Substitutions in a minibinder against 5-hydroxyisourate hydrolase

The target, 5-hydroxyisourate hydrolase from Otophysi: MGSSVKSGSPITTHVLNTGDGVPAARMALSLHRLDPSMAIWNLITTENTNEDGRCPGLITSDGFVPGMYKIRFETGQYWESLGKSSFYPYVEIVFTISDADQSCHVPLLVSRYSYSTYRGS

The starting binder, 68 residues long: QDFEEIVNDLRNGLRALLEILEREKKGEEFVISTYVGANEELYTPELERELDRLLSEFAREAAAILAQ

Predicted complex (target, then binder):
Amino acid sequence: MGSSVKSGSPITTHVLNTGDGVPAARMALSLHRLDPSMAIWNLITTENTNEDGRCPGLITSDGFVPGMYKIRFETGQYWESLGKSSFYPYVEIVFTISDADQSCHVPLLVSRYSYSTYRGS
Amino acid sequence: QDFEEIVNDLRNGLRALLEILEREKKGEEFVISTYVGANEELYTPELERELDRLLSEFAREAAAILAQ
């Protein structure tokens, strides 16, 4: 309402294991940004989701610029660690950031044979 | 067996999406992308019909939530 302290990471995610009805804890993921001049993906960071399926501090405001980003979720490794197979060896969600002053939430709902993501206004 | 797992996976994911929509909606736009994958021999017309049924039911339920 009044002035506020800057919140956390400008890119956030939340991974839910909807097949088992739990957060997808300790899933490996990586954030990349496209270098448009070289047409290659530059790695920004790697993380593992916490017990709630989230990655606090995925990227800091200092490194955040407009561009095309992707998050690669190592879903196959996740299911393997649970002794299960998955159709998807990994999932990548590609998105564009047009304004460095705005945050972006990139959720993943994943099961062995399906995944969903959503965007609310 | 795999048929049932694929169908149940989608059902559980759509249920979770409905719960999120109910909790977070307030006349706002909500865009959902859902993907289902299986080996080619499992993609029978029967499976496709079941997946279509689930997605149609989800669309109706989501529309009802958004109309509130």

The site centres on the target's last strand, S114 to G120, which pairs with a binder strand through the backbones of V31, S33 and Y35. The binder's first helix lies alongside, meeting target L109, S111, R112, Y113 and Y118. Every structure and binding outcome here is computed, not measured.

Problem: I only have budget for candidates that improve binding. Does D2->E qualify?

Solution: It doesn't; predicted binding is flat. Either acid, at the start of the binder's helix, only grazes target Y113, so the extra length adds no contact here. The starting design remains the running best.

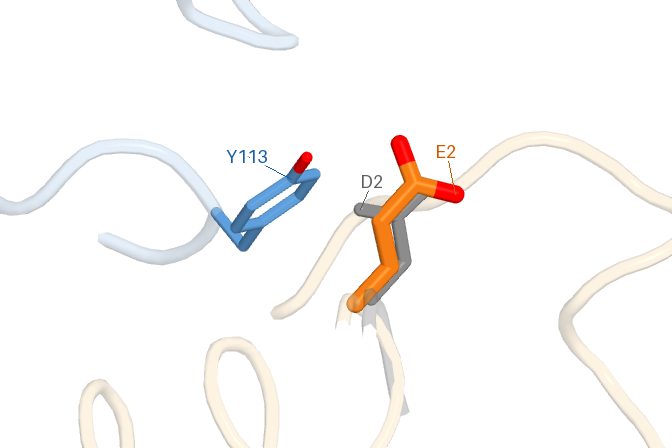
D2->E beside target Y113, with the old side chain gray, the new one orange and the target blue. Only one of the repeated predictions is pictured each time, with dashes for its possible hydrogen bonds; some don't hold up in repeat predictions, and the text doesn't count them.

Problem: Is L17->K with A38->Q something I'd regret ordering?

Solution: Probably; predicted binding gets far worse. Binder L17 rests against target L109 and Y118, while A38, in a loop, skims target F87. The candidate cannot be placed reliably on the target, so its contacts are unknown. Putting a charge against a hydrophobic patch is a plausible cause, though the substitutions are not separated.

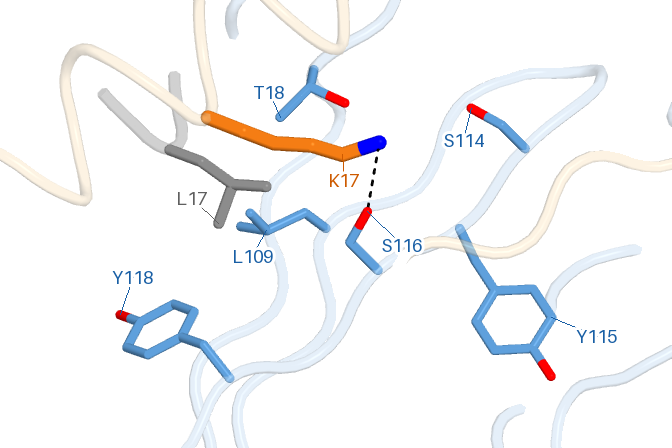
L17->K near target L109, S116 and Y118.

Problem: If the binder carried N12->L, would its binding get stronger?

Solution: Yes, it is predicted to. Asparagine on the helix hardly reaches target T18 and G19, whereas leucine settles against G19. Glycine leaves its backbone exposed, and a nonpolar side chain may cover it well. Elsewhere, binder Q1 meets target Y113 and the V36 backbone bonds to target Y88, while D9 loses its hydrogen bond to target S111. We keep L12.

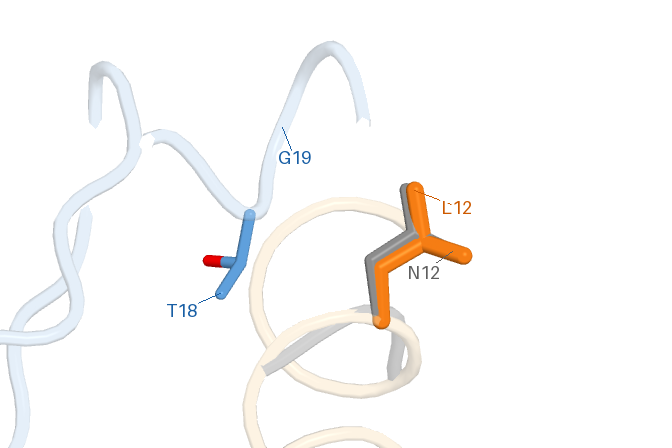
N12->L beside target T18 and G19.

Problem: Which better describes the candidate with E28->R and N39->P: a stronger binder than the running best, or a weaker one?

Solution: A stronger one, by prediction. Both positions lie in binder loops. Arginine, like the glutamate before it, only brushes target S121, but proline turns a glancing contact with target F87 into a close one. Proline suits aromatic faces and stiffens loops, yet either substitution could be responsible. Both carry forward.

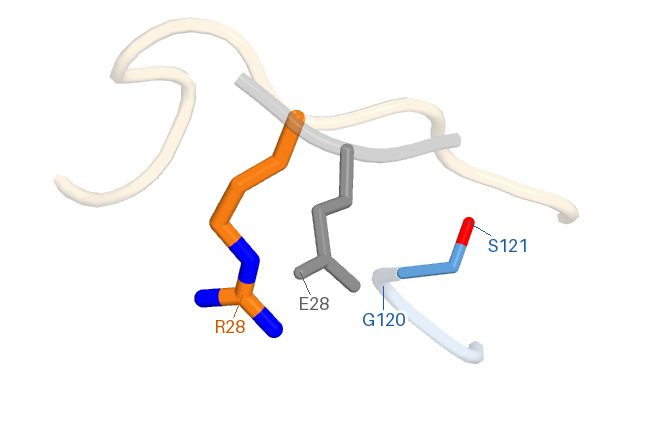
E28->R near target G120 and S121.

Problem: My budget covers only improvements. Does I20->V with V36->Q qualify?

Solution: It doesn't; computed binding goes down. On the helix, I20 spans target L109 and Y118, and the shorter valine reaches only Y118. On the strand, Q36 still lies against target S114, its backbone bonded to target Y88. Lost hydrophobic cover may explain the decline, which comes despite added contacts from binder D9, but the glutamine could contribute.

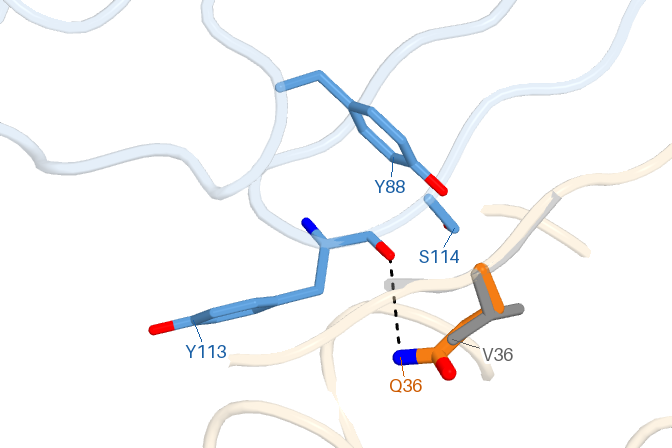
V36->Q among target Y88, Y113 and S114.

Problem: Would I regret ordering F30->M with I32->A?

Solution: Probably; modelled binding gets worse. In the binder's strand, F30 covers target Y118 and G120, and methionine keeps only Y118. Alanine at 32 sits against target Y118, which isoleucine scarcely met. The flat ring may be the better cover for this end of the strand, although the two effects are entangled.

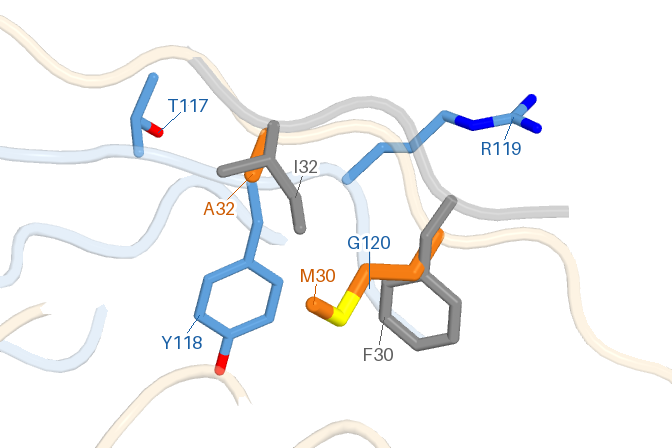
F30->M and I32->A opposite target T117 through G120.

Problem: If the binder carried Q1->S and D2->E, would it bind more strongly?

Solution: Yes, that is the prediction. Neither residue at position 1 holds a steady contact, but E2 now lies against target Y113 and hydrogen-bonds to it, and binder D9 regains its bond to target S111. Recall that D2->E alone changed little. Serine, or the substitutions adopted since, may help position the glutamate. Both join the running best.

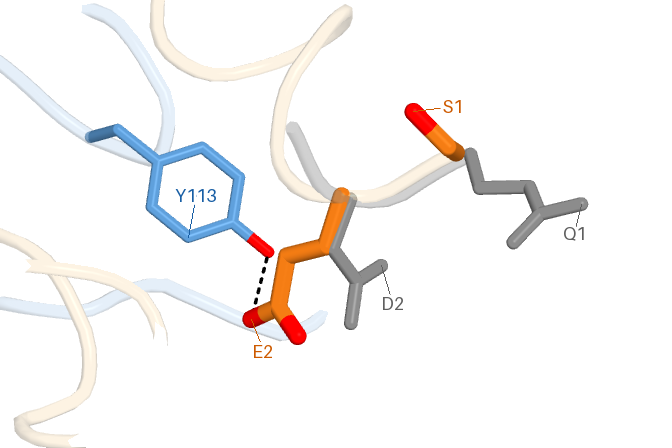
Q1->S and D2->E with target Y113.

Problem: Is the candidate with E2->D and R28->V stronger or weaker than the running best?

Solution: Far weaker, as computed. Aspartate gives up the hydrogen bond and close contact with target Y113. Valine at 28 has no lasting contact, and neighbouring E29 loses its backbone bonds to target S121. Both ends of the interface loosen, so we cannot blame just one.

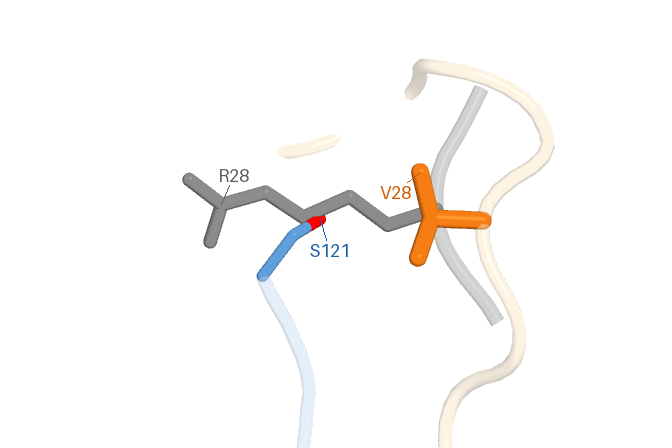
R28->V near target S121.

Problem: Does I6->L with I32->V earn a place in a budget reserved for better binders?

Solution: It doesn't; predicted binding falls steeply. Leucine still meets target Y113, and valine stays as marginal to target T117 and Y118 as isoleucine was. Despite some new packing elsewhere, binder D9 loses its hydrogen bonds to target S111 and the backbone of R112 and Y113. Perhaps different branching at 6 shifts the helix against that loop.

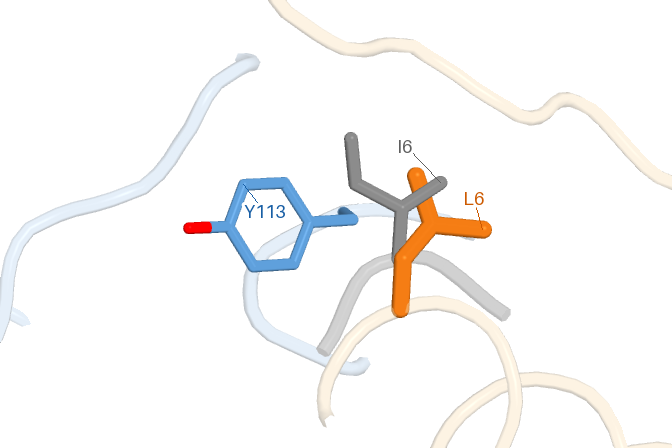
I6->L beside target Y113.

Problem: Is E5->D with G13->Q an order I'd regret?

Solution: No, it improves predicted binding. Aspartate at 5 preserves the salt bridge to target R112 and the contact with Y113. Glycine at 13 hardly touched the target; glutamine reaches from the helix to target T18, L109 and S114 through S116, hydrogen-bonding to the T18, S114 and S116 side chains and to the strand's backbone. Its amide both donates and accepts bonds, which suits those hydroxyls. Filling this space is the likelier cause, though it is not isolated. Binder D9 loses its bond to target S111, but both substitutions stay.

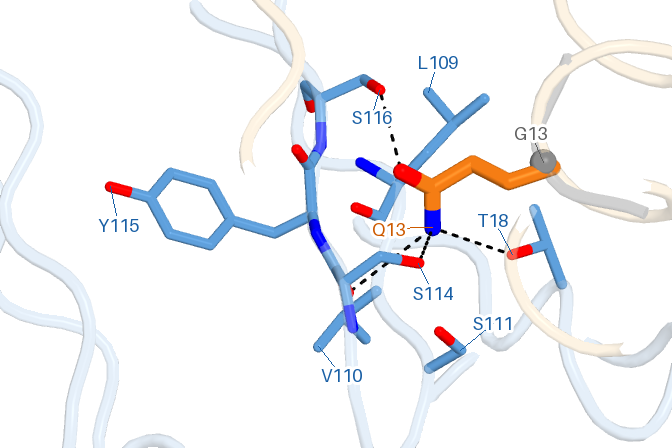
G13->Q among target T18, L109, S114, Y115 and S116.

Problem: Would A16->G with Y35->E strengthen binding?

Solution: No, it is expected to weaken greatly. Glutamate keeps the backbone pairing and contact with target Y115, but puts a charge where an aromatic ring was. Glycine loses alanine's light touch on target T18 and may destabilize the helix. Binder Q13 also loses its packing with target T18 and its bonds to S114. Either substitution could be costly.

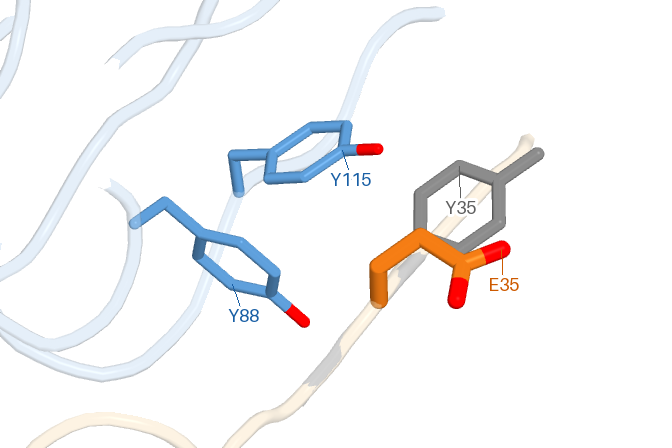
Y35->E near target Y88 and Y115.

Problem: Which describes the T34->Q candidate: stronger than the running best, or weaker?

Solution: Much weaker, by prediction. Threonine on the binder's strand hydrogen-bonds to target S116, while glutamine merely rests there. Binder Q13 and L17 lose their packing against that serine, and Q13 loses a bond to target S114. The longer side chain probably crowds a closely fitted cluster.

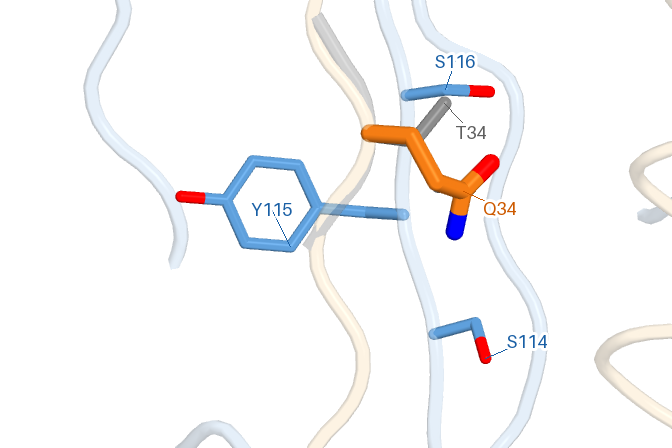
T34->Q opposite target S114, Y115 and S116.

Problem: I can pay only for gains in binding. Does L12->H with I20->W qualify?

Solution: It doesn't; modelled binding drops sharply. Histidine trades leucine's packing for a hydrogen bond to the backbone of target G19. Tryptophan keeps target Y118 but loses L109, and binder Q13 sheds part of its network. A smaller and a larger residue at 20 have now both missed L109, suggesting that shape matters, though neither came alone.

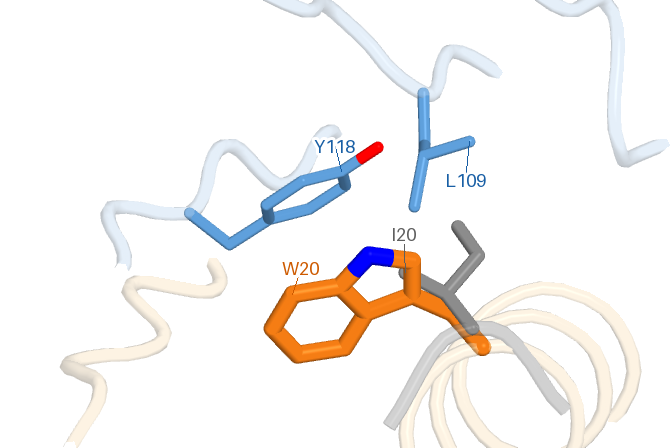
I20->W beside target L109 and Y118.

Problem: Would I be sorry to have ordered I6->F with A16->H?

Solution: Probably; computed binding is far worse. Phenylalanine still contacts target Y113, and histidine presses on target T18, which alanine only skimmed. But binder E2 and D5 lose their packing with that tyrosine as D9 and A38 gain it, and Q13 loses its bond to the target S114 backbone. The added bulk seems to reseat the helix unfavorably.

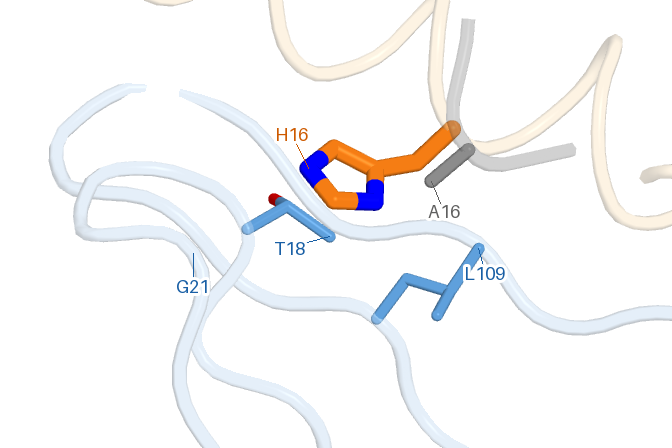
A16->H near target T18, G21 and L109.

Problem: If the binder carried L17->S, would it hold the target more tightly?

Solution: No, its predicted hold is far weaker. Leucine fits against target L109 and S116, and serine scarcely reaches either. Nearby, binder Q13 loses packing with target T18 and trades its bonds to S114 for one to S111. Together with the lysine candidate, this suggests that position 17 needs hydrophobic bulk.

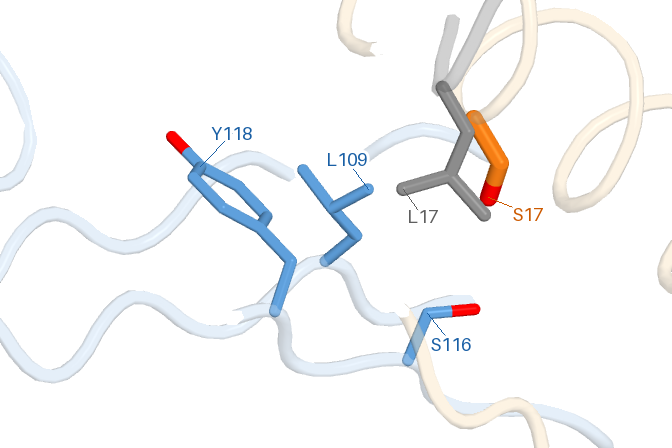
L17->S with target L109, S116 and Y118.

Problem: Does D9->S with Q13->I make a stronger binder or a weaker one?

Solution: Neither; it is predicted to bind about equally. Serine keeps a bond to the target Y113 backbone, loses that to R112, and bonds to target S111 through its own backbone. Isoleucine gives up glutamine's hydrogen bonds but nestles against target L109, V110, S111, S114 and Y115. Nonpolar packing may stand in for the polar network, at least alongside S9. The running best keeps D9 and Q13.

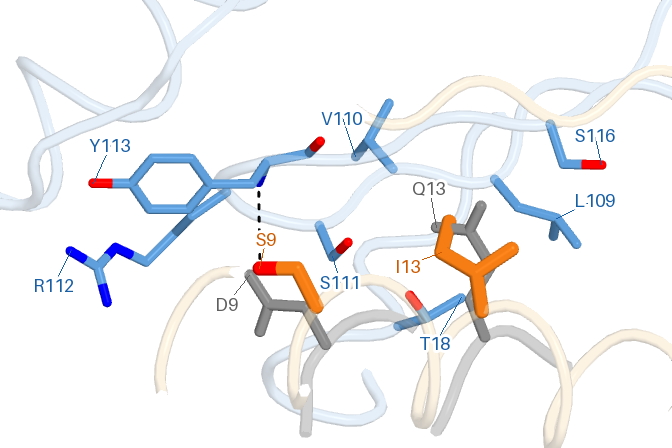
Q13->I and D9->S near target L109 through Y113.

Problem: On my improvements-only budget, does E29->T with Y35->W qualify?

Solution: It doesn't; computed binding is flat. Position 29 bonds to target S121 through backbone atoms, which threonine supplies equally well. Tryptophan preserves tyrosine's pairing and packing with target Y115, although binder V36 slips off target S114. Another aromatic ring appears acceptable at 35, and the running best stands.

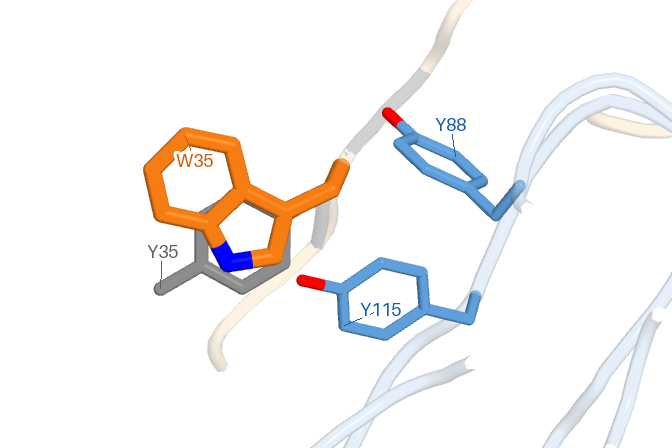
Y35->W near target Y88 and Y115.

Problem: Is Q13->R something I'd regret ordering?

Solution: Probably; predicted binding gets far worse. Arginine touches the same target residues as glutamine and bonds to target S111, S114 and S116, but loses the bonds to T18 and the strand's backbone. Binder E2, D5 and D9 also lose contacts with target Y113. A space that accepts glutamine, or isoleucine alongside S9, may not accommodate a long, charged side chain without displacing the helix.

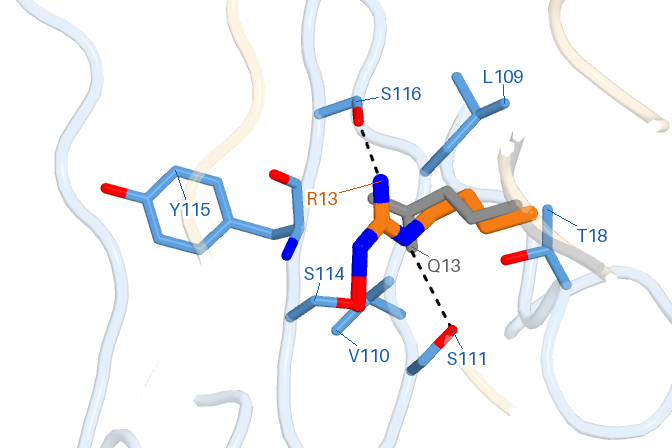
Q13->R among target T18, L109, S111, S114 and S116.

The best design overall carries Q1->S, D2->E, E5->D, N12->L, G13->Q, E28->R and N39->P, and is predicted to bind far better than the start: SEFEDIVNDLRLQLRALLEILEREKKGREFVISTYVGAPEELYTPELERELDRLLSEFAREAAAILAQ

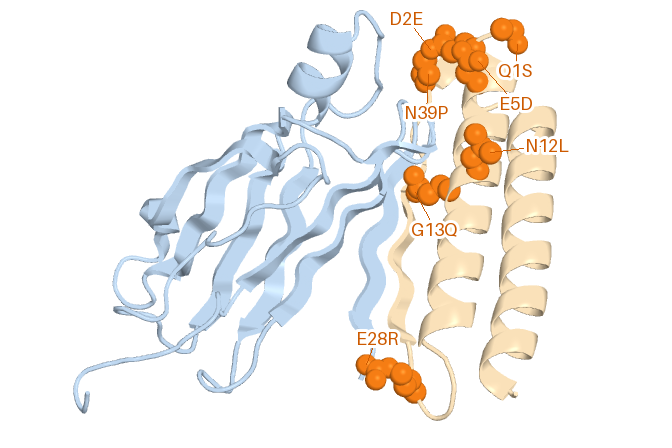
The final complex, with the target pale blue, the binder pale orange and the side chains that differ from the start as orange spheres.

So what does this target want? The predictions favor a binder strand paired with the target's last strand, with a small hydrogen-bonding threonine at 34 facing target S116 and aromatic rings at 30 and 35 against target Y118 and Y115. On the helix, they favor leucine at 12 over target G19, leucine at 17 and isoleucine at 20 over target L109, and a medium-sized residue at 13: glutamine, or isoleucine with serine at 9. Around target R112 and Y113, they favor glutamate at 2, an acid at 5, isoleucine at 6 and a short hydrogen-bonding residue at 9.

The predictions argue most directly against arginine at 13, serine at 17 and glutamine at 34. With less certainty, because the substitutions came in pairs, they discourage reshaping positions 6, 16 and 20 or placing a charge at 17 or 35.